The starting design is an antibody Fv set against an ArsR-family DNA-binding transcriptional regulator from Micrococcales. Structures and shifts in binding alike come from computation, not experiment.

Target sequence: MIWSQSGKTREIDLQVRTLAHPGRSELRLDAVLSALSDPVRRQIVSQLADVPGEQACSAFQLPVSKSTSTHHFRVLREAGVIEQHYRGTAILNSLRAADLEAQFPGLLRAVLQAAIKEASATATAARPQAGQLNAEV

Starting design: VH: QVQLVQSGAEVKKPGSSVKVSCKASGGFSDFVIISWVRQAPGQGLEWMGGIGLLIDKPNYAQKFQGRVTITADESTSTAYMELSSLRSEDTAVYYCARHDYGSRESVWFDIWGQGTMVTVSS VL: DIQMTQSPSTLSASVGDRVTITCRASQSILISLAWYQQKPGKAPKLLIYKASKLASGVPSRFSGSGSGTEFTLTISSLQPDDFATYYCQQNLRFPLTFGGGTKVEIK

Predicted starting complex, target first:
Amino acid sequence: MIWSQSGKTREIDLQVRTLAHPGRSELRLDAVLSALSDPVRRQIVSQLADVPGEQACSAFQLPVSKSTSTHHFRVLREAGVIEQHYRGTAILNSLRAADLEAQFPGLLRAVLQAAIKEASATATAARPQAGQLNAEV
Amino acid sequence: QVQLVQSGAEVKKPGSSVKVSCKASGGFSDFVIISWVRQAPGQGLEWMGGIGLLIDKPNYAQKFQGRVTITADESTSTAYMELSSLRSEDTAVYYCARHDYGSRESVWFDIWGQGTMVTVSS
Amino acid sequence: DIQMTQSPSTLSASVGDRVTITCRASQSILISLAWYQQKPGKAPKLLIYKASKLASGVPSRFSGSGSGTEFTLTISSLQPDDFATYYCQQNLRFPLTFGGGTKVEIK
């Protein structure tokens, strides 16, 4: 269960609720890759990379239920892909880009660029083409 | 200690294009957005667009969509803004500014270039 | 787009005055608001980020408050160096948008 005294030497505000996050050295490749294998979770991460800044869960228009969305945010948090903080009653989300880059250089960039390329190829393939497809689709 | 250094002032005729550069003296990190903000004489600040280096994706304000192209060259740590079909109303100081979202603070526009005056006159 | 409405557009004040500038967003921006100071011929300088956090090197007489749609910048005791134009800016969503500015002038 969550202990409010974890990291007690840095904790100075006992009224602030915290959410558990793996430290930078605790990030595991398997967990990160599993977290990024889901298209809804890639949509969350892409939005955080595209409009960077802390965003409430309500700022995401996801094609799943609210309870499923909460699960997806938790998976990303527990893998260490995102950081979550309470702000009043809202939970704010941000990308742990520096931590991911320190432990897995190039991974986040490669995954996001591949996802964008895959989406672009799908959109292009839906259009009629005169006898030949572009390899970039 | 990062500084953004922009190219020099330009005088342009209506209908032409201008390309302003913005070089990061300490280099770009992967987790940076470089934005372009302009200010016409005596007027306020207007965001034109920006480019995220992680996914190499530009975002443009609708007002400038179709006239502005924002690019970056990571090998030279330089971002560019090109504005085409110039009009007298485009006379302004053009600033680049950065957002580094690789830090946990995620501070927007903590570093600005010195500005580039672009004058459009016939 | 999120519109930012800043008031007043011009403010006359004397050294030592308490100055309050307001900024209103057309929809909630949570705490994704920054304040900038700009002097003539210079680039804007970040004062406040995340609505209330002081940027490095900014004097403590500057403070920010608010969340959601209503925000304020306060200068507790105006100094000669503080006569400038101030802008708020939302950074929750693209396009990023600025308030129209508040020019603080000597009374």

Binder residues carry H: or L: for the heavy or light chain, target residues have no prefix, and numbering is sequential along each chain.

The heavy chain lies against a helical surface. In CDR-H2, H:Leu54 rests on Arg109 and Leu112, and H:Ile55 on Leu112 and Ile116, while H:Lys57 and H:Asn59 engage Asp50. In CDR-H1, H:Phe31 covers Ala97 and Glu101, and H:Asp30 joins the framework's H:Glu74 in pairing with Arg109. H:Trp108 and L:Phe94 meet the target loop at Pro52, and L:Ile31 reaches Arg87.

## Heavy 53, 54 and 55

H:Leu53Ile, H:Leu54Phe and H:Ile55Gly together are predicted to be severely damaging. The variant cannot be placed reliably, so its contacts are unknown. Glycine removes the side chain that covered Leu112 and Ile116, a plausible cost, but the three changes cannot be separated.

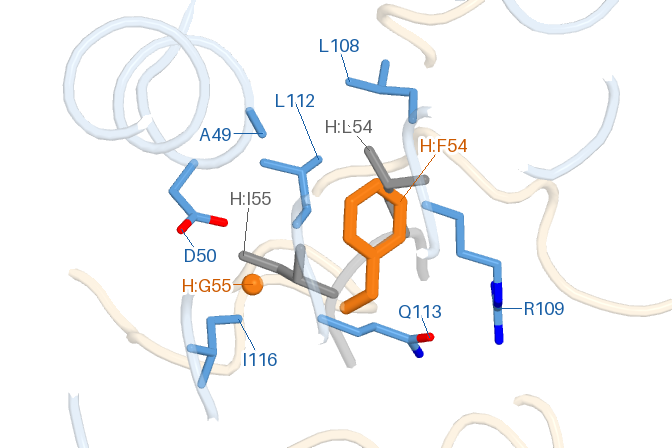
H:Leu54Phe and H:Ile55Gly near Arg109, Leu112 and Ile116, with old side chains gray, new ones orange and target residues blue. The close-ups each come from a single predicted structure, whose polar contacts are dashed; the text counts only contacts that most of the models share.

## Heavy 30 and 108

H:Asp30Glu with H:Trp108Val is predicted to be tolerated. Glutamate keeps the salt bridge to Arg109, though it also lies against the similarly charged Glu101. Valine still reaches Pro52, suggesting that this contact does not require a large ring.

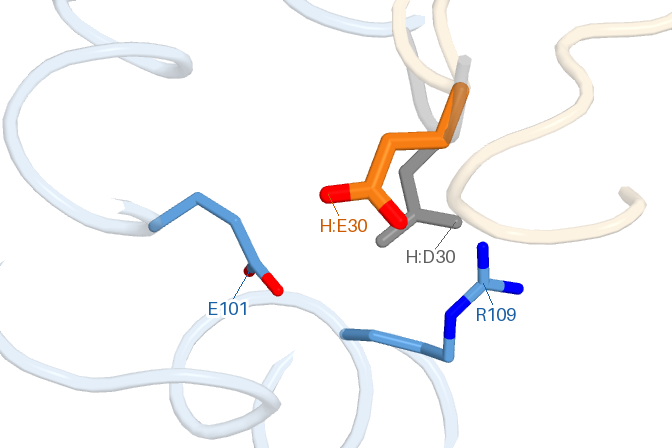
H:Asp30Glu with Glu101 and Arg109.

## Light 91 and 92

With L:Asn91Arg and L:Leu92Val, the modelled interaction hardly changes. Arginine presses against Pro52, which asparagine only grazed, and position 92 stays peripheral. The binder resettles and H:Trp108 leaves Pro52, so contacts seem to be traded without net gain.

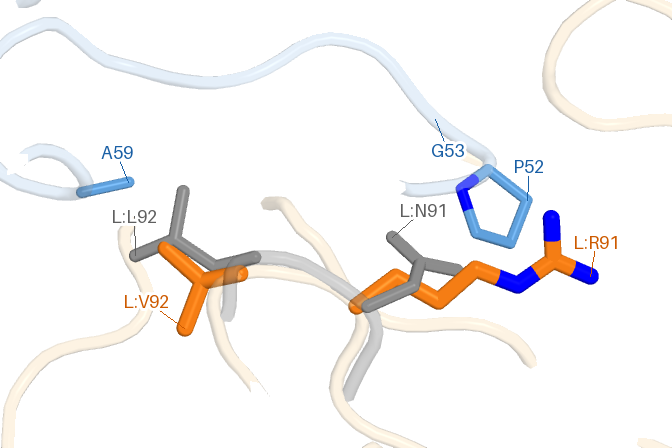
L:Asn91Arg and L:Leu92Val near Pro52 and Gly53, with the old binder laid onto the new pose.

## Heavy 54 and light 94

The variant carrying H:Leu54Phe and L:Phe94Val is predicted to bind more weakly. Phenylalanine retains leucine's contacts with Arg109 and Leu112, but the backbone hydrogen bond to Gln113 disappears. Valine keeps Val51 and loses Pro52. Either loss could contribute.

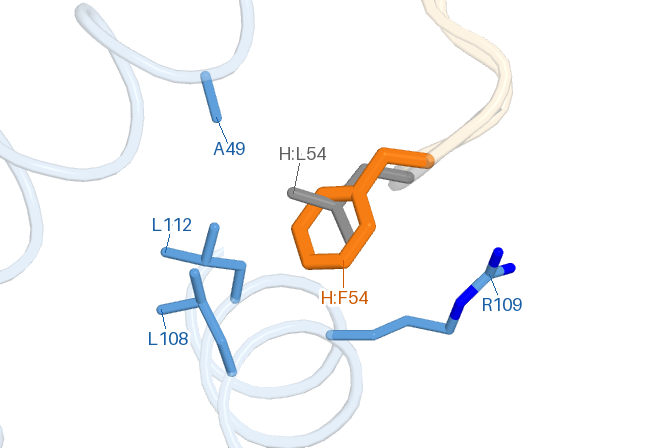
H:Leu54Phe with Ala49, Leu108, Arg109 and Leu112.

## Heavy 31 and light 31

H:Phe31Asn and L:Ile31Ser leave predicted affinity about level. Both smaller, polar side chains give up packing, the first against Ala97 and Glu101, the second against Arg87. A new backbone hydrogen bond from L:Leu92 to Gln55 may compensate.

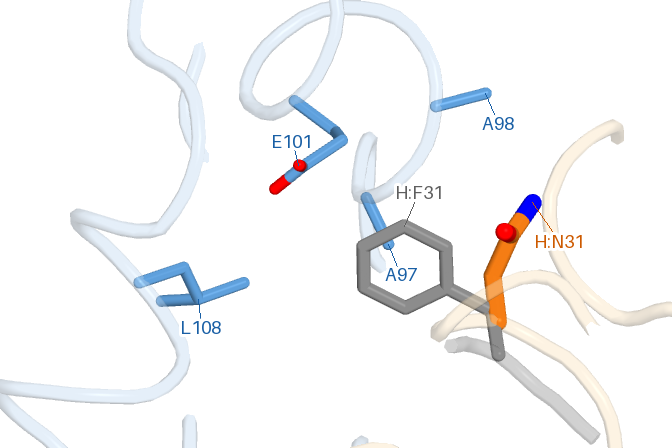
H:Phe31Asn with Ala97, Ala98, Glu101 and Leu108.

## Heavy 31 and 54

Combining H:Phe31Ser with H:Leu54Ile is expected to hurt. Serine only brushes Ala97. Isoleucine keeps Leu112 and the bond to Gln113 but exchanges Arg109 for Ala49. Since losing the ring at 31 was tolerated in the previous variant, suspicion falls on the differently branched isoleucine, without proof.

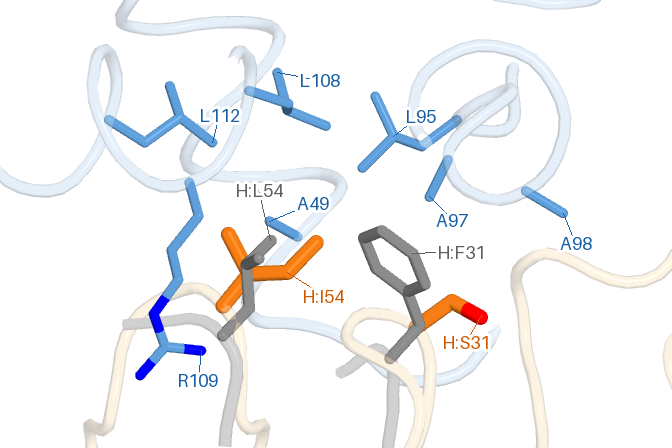
H:Leu54Ile and H:Phe31Ser near Ala49, Ala97, Arg109 and Leu112.

## Heavy 30 and 53

The modelled interaction gets weaker with H:Asp30Glu and H:Leu53Tyr. Position 30 loses its salt bridge to Arg109 while remaining near Glu101, and tyrosine, like leucine, only skims the target. Glutamate kept that bridge earlier, so the bulky tyrosine may be disturbing it.

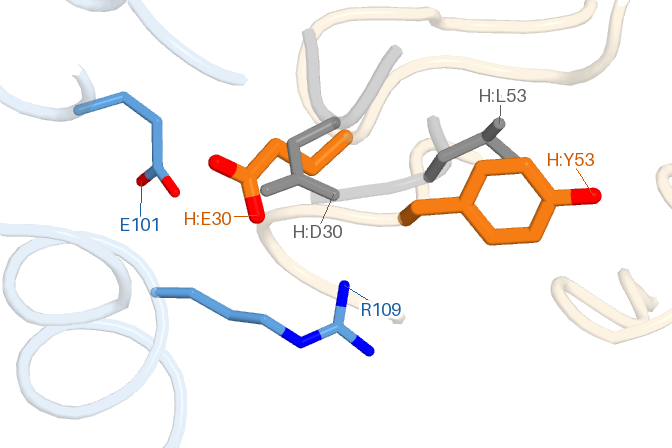
H:Asp30Glu and H:Leu53Tyr with Glu101 and Arg109.

## Heavy 33 and 101

H:Ile33Ala plus H:Tyr101Lys is expected to reduce affinity. Alanine loses a faint contact with Asp50. Lysine, replacing a loosely engaged tyrosine, touches Pro52 and hydrogen-bonds to the backbone of Leu48 and Val51. However, the binder moves, separating H:Asp30 from Arg109 and H:Phe31 from Glu101, which probably outweighs the new bonds.

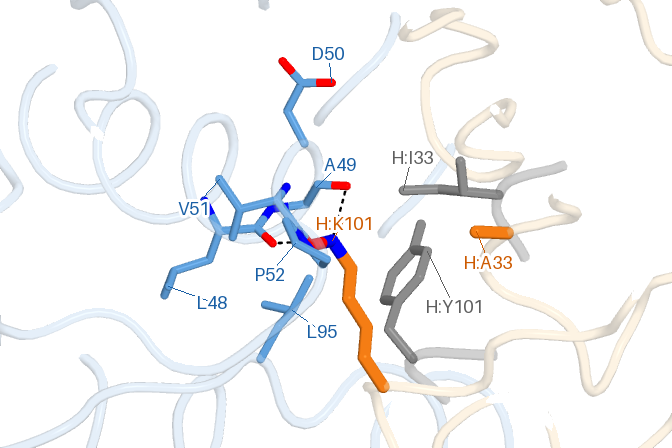
H:Tyr101Lys and H:Ile33Ala near Leu48, Asp50, Val51 and Pro52.

## Heavy 31 and light 94

H:Phe31Tyr and L:Phe94Trp are predicted to be advantageous, and this variant becomes the current lead. Tyrosine preserves the old packing, extends to Leu108 and hydrogen-bonds to Glu101. Tryptophan retains Val51 and Pro52 and bonds to the backbone of Asp50. Each ring adds a hydrogen-bond donor without surrendering its packing, which may explain the joint gain, although H:Ile55 slips off Leu112.

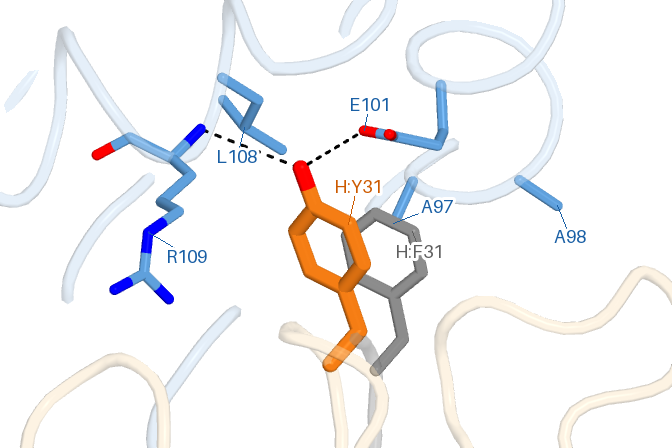
H:Phe31Tyr with Ala97, Glu101 and Leu108.

## Heavy 58 and 103

Adding H:Pro58Thr and H:Ser103Trp is expected to help, and both are carried into the current lead. Position 58 stays clear of the target, and tryptophan, like serine, merely grazes Ala98. The gains lie in CDR-H2, where the H:Leu53 backbone bonds to Arg109 and Gln113, and H:Leu54 reaches Ala49. Removing proline may let this loop settle better.

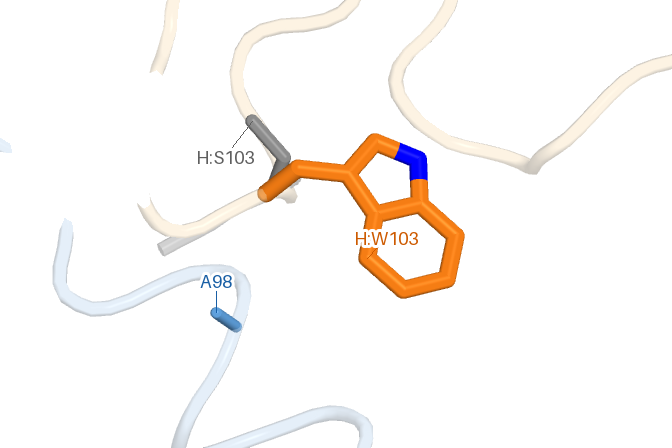
H:Ser103Trp beside Ala98.

## Heavy 53 and 102

H:Leu53Arg with H:Gly102Ala makes little predicted difference and is not kept. Arginine lies against Arg109 and retains the backbone bond to it, but brings positive charges together and loses the bond to Gln113. The H:Asp30 salt bridge and H:Tyr31 hydrogen bond also go, while position 102 stays marginal. The contacts do not clearly explain why these losses cost so little.

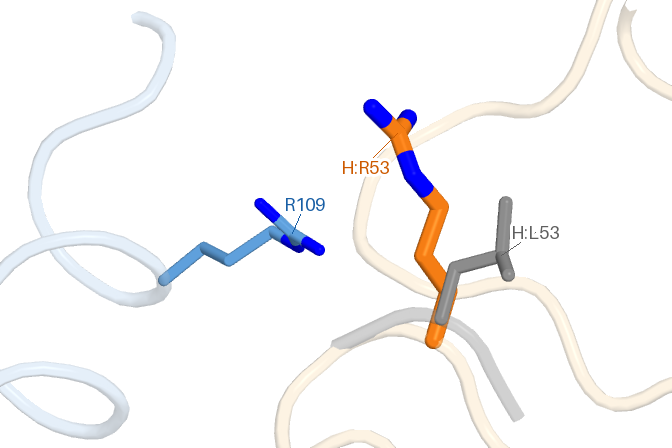
H:Leu53Arg beside Arg109.

## Heavy 103, light 31 and light 32

H:Trp103Ser, L:Ile31Ser and L:Ser32Asn are expected to enhance affinity, giving a new current lead. Positions H:103 and L:31 remain at the fringes of Ala98 and Arg87, and asparagine adds only a light touch on Gly53, too little to explain the gain. The reversion suggests that tryptophan was dispensable and that H:Thr58 mattered more in their earlier pairing.

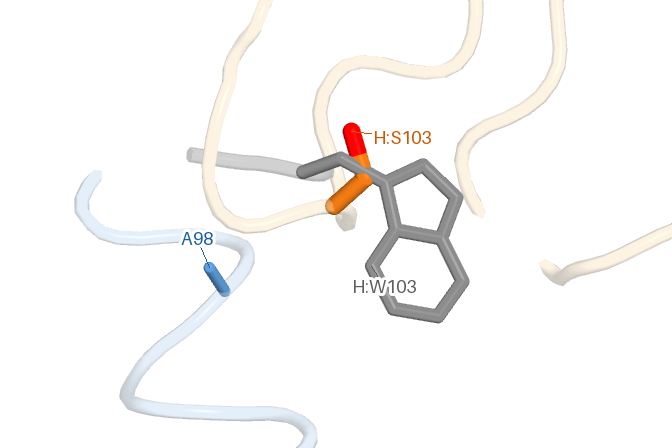
H:Trp103Ser beside Ala98.

## Heavy 29 and light 30

After H:Ser29Ala and L:Leu30Asn, the design is predicted to bind more weakly. Position 29 stays away from the target. Asparagine abandons leucine's contact with Arg87 for the target's Leu92, and new hydrogen bonds to Arg87, Glu54 and Gln55 form nearby. Lost packing may matter, but an indirect effect of alanine is also possible.

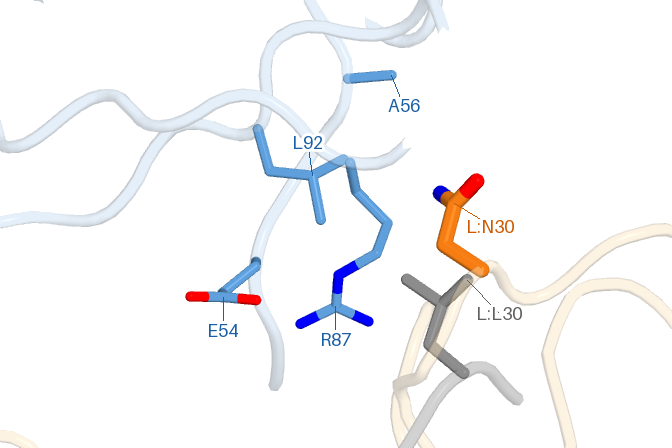
L:Leu30Asn with Glu54, Arg87 and Leu92.

## Heavy 54 and 56

With H:Leu54Asn and H:Asp56Ser, the modelled interaction gets much weaker. In the current lead, leucine nestles among Ala49, Leu108, Arg109 and Leu112, while aspartate pairs with Arg109 and bonds to Gln113. Asparagine keeps only Arg109 and the backbone bond to Gln113, and serine disengages. The binder shifts, and H:Asp30 and H:Leu53 also release Arg109. Losing nonpolar cover and charge pairing together probably accounts for the large drop.

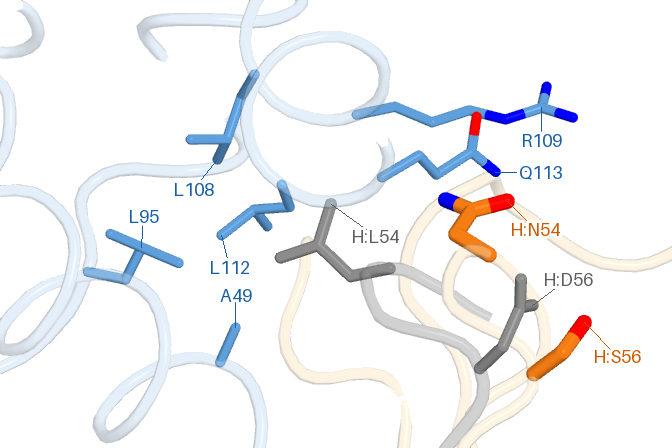
H:Leu54Asn and H:Asp56Ser near Ala49, Leu108, Arg109, Leu112 and Gln113.

## Heavy 54 and light 96

H:Leu54Val together with L:Leu96Ile is predicted to be damaging. The shorter valine loses Ala49, Leu108 and the bond to Gln113, and neighbouring H:Leu53 and H:Asp56 lose their polar contacts. Isoleucine also loosens the hold on Pro52. Nonpolar character alone may be insufficient at 54, although the light-chain change could share the cost.

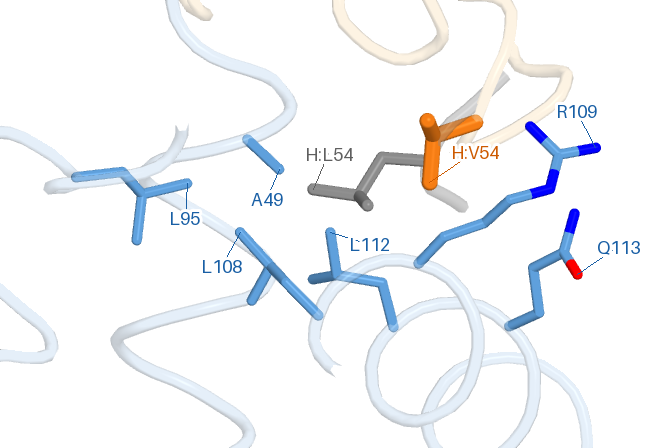
H:Leu54Val with Ala49, Leu108, Arg109, Leu112 and Gln113.

## Light 30 and 94

L:Leu30Asn with L:Trp94Pro is expected to have little effect and is not kept. Asparagine loses Arg87, and proline trades Pro52 and the bond to Asp50 for Val51. New contacts from H:Ile33, H:His99 and H:Tyr101 to Val51, Pro52 and Ala49, respectively, may compensate. Asparagine at 30 is therefore not invariably costly.

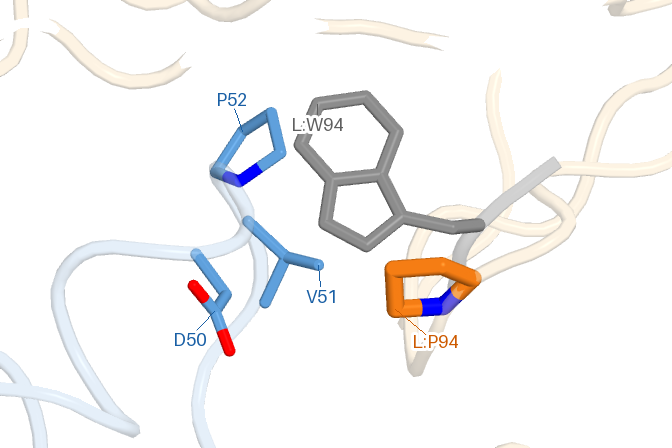
L:Trp94Pro with Asp50, Val51 and Pro52.

## The resulting design

The best design overall carries H:Phe31Tyr, H:Pro58Thr, L:Ile31Ser, L:Ser32Asn and L:Phe94Trp. It is predicted to bind far more tightly than the start, with a confidently modelled interface.

Final design: VH: QVQLVQSGAEVKKPGSSVKVSCKASGGFSDYVIISWVRQAPGQGLEWMGGIGLLIDKTNYAQKFQGRVTITADESTSTAYMELSSLRSEDTAVYYCARHDYGSRESVWFDIWGQGTMVTVSS VL: DIQMTQSPSTLSASVGDRVTITCRASQSILSNLAWYQQKPGKAPKLLIYKASKLASGVPSRFSGSGSGTEFTLTISSLQPDDFATYYCQQNLRWPLTFGGGTKVEIK

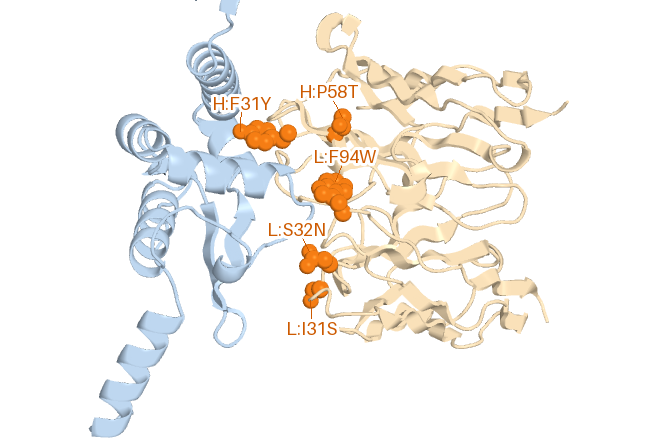
The final complex, with the target pale blue, the binder pale orange and side chains that differ from the start as orange spheres.

The predictions favor a nonpolar anchor among Ala49, Leu108, Arg109 and Leu112, supplied by H:Leu54, with H:Ile55 covering Leu112 and Ile116. Every variant replacing H:Leu54 fares worse, although each includes other changes. Around this anchor, the favored design offers acidic side chains to Arg109 from H:Asp30, H:Asp56 and H:Glu74, and complements Asp50 with H:Lys57 and H:Asn59.

Aromatics able to donate hydrogen bonds are favored as a pair: H:Tyr31 over Ala97, Glu101 and Leu108, and L:Trp94 at Asp50 and Pro52. Neither position strictly requires a ring, and the tyrosine's hydrogen bond is absent from the final model. Threonine appears preferable to proline at H:58, and bulk at H:103 seems unnecessary.

The predictions argue against reshaping or shrinking the CDR-H2 anchor, stripping acidic partners from Arg109, and accepting new hydrogen bonds elsewhere at the cost of the heavy chain's fit against the helical surface.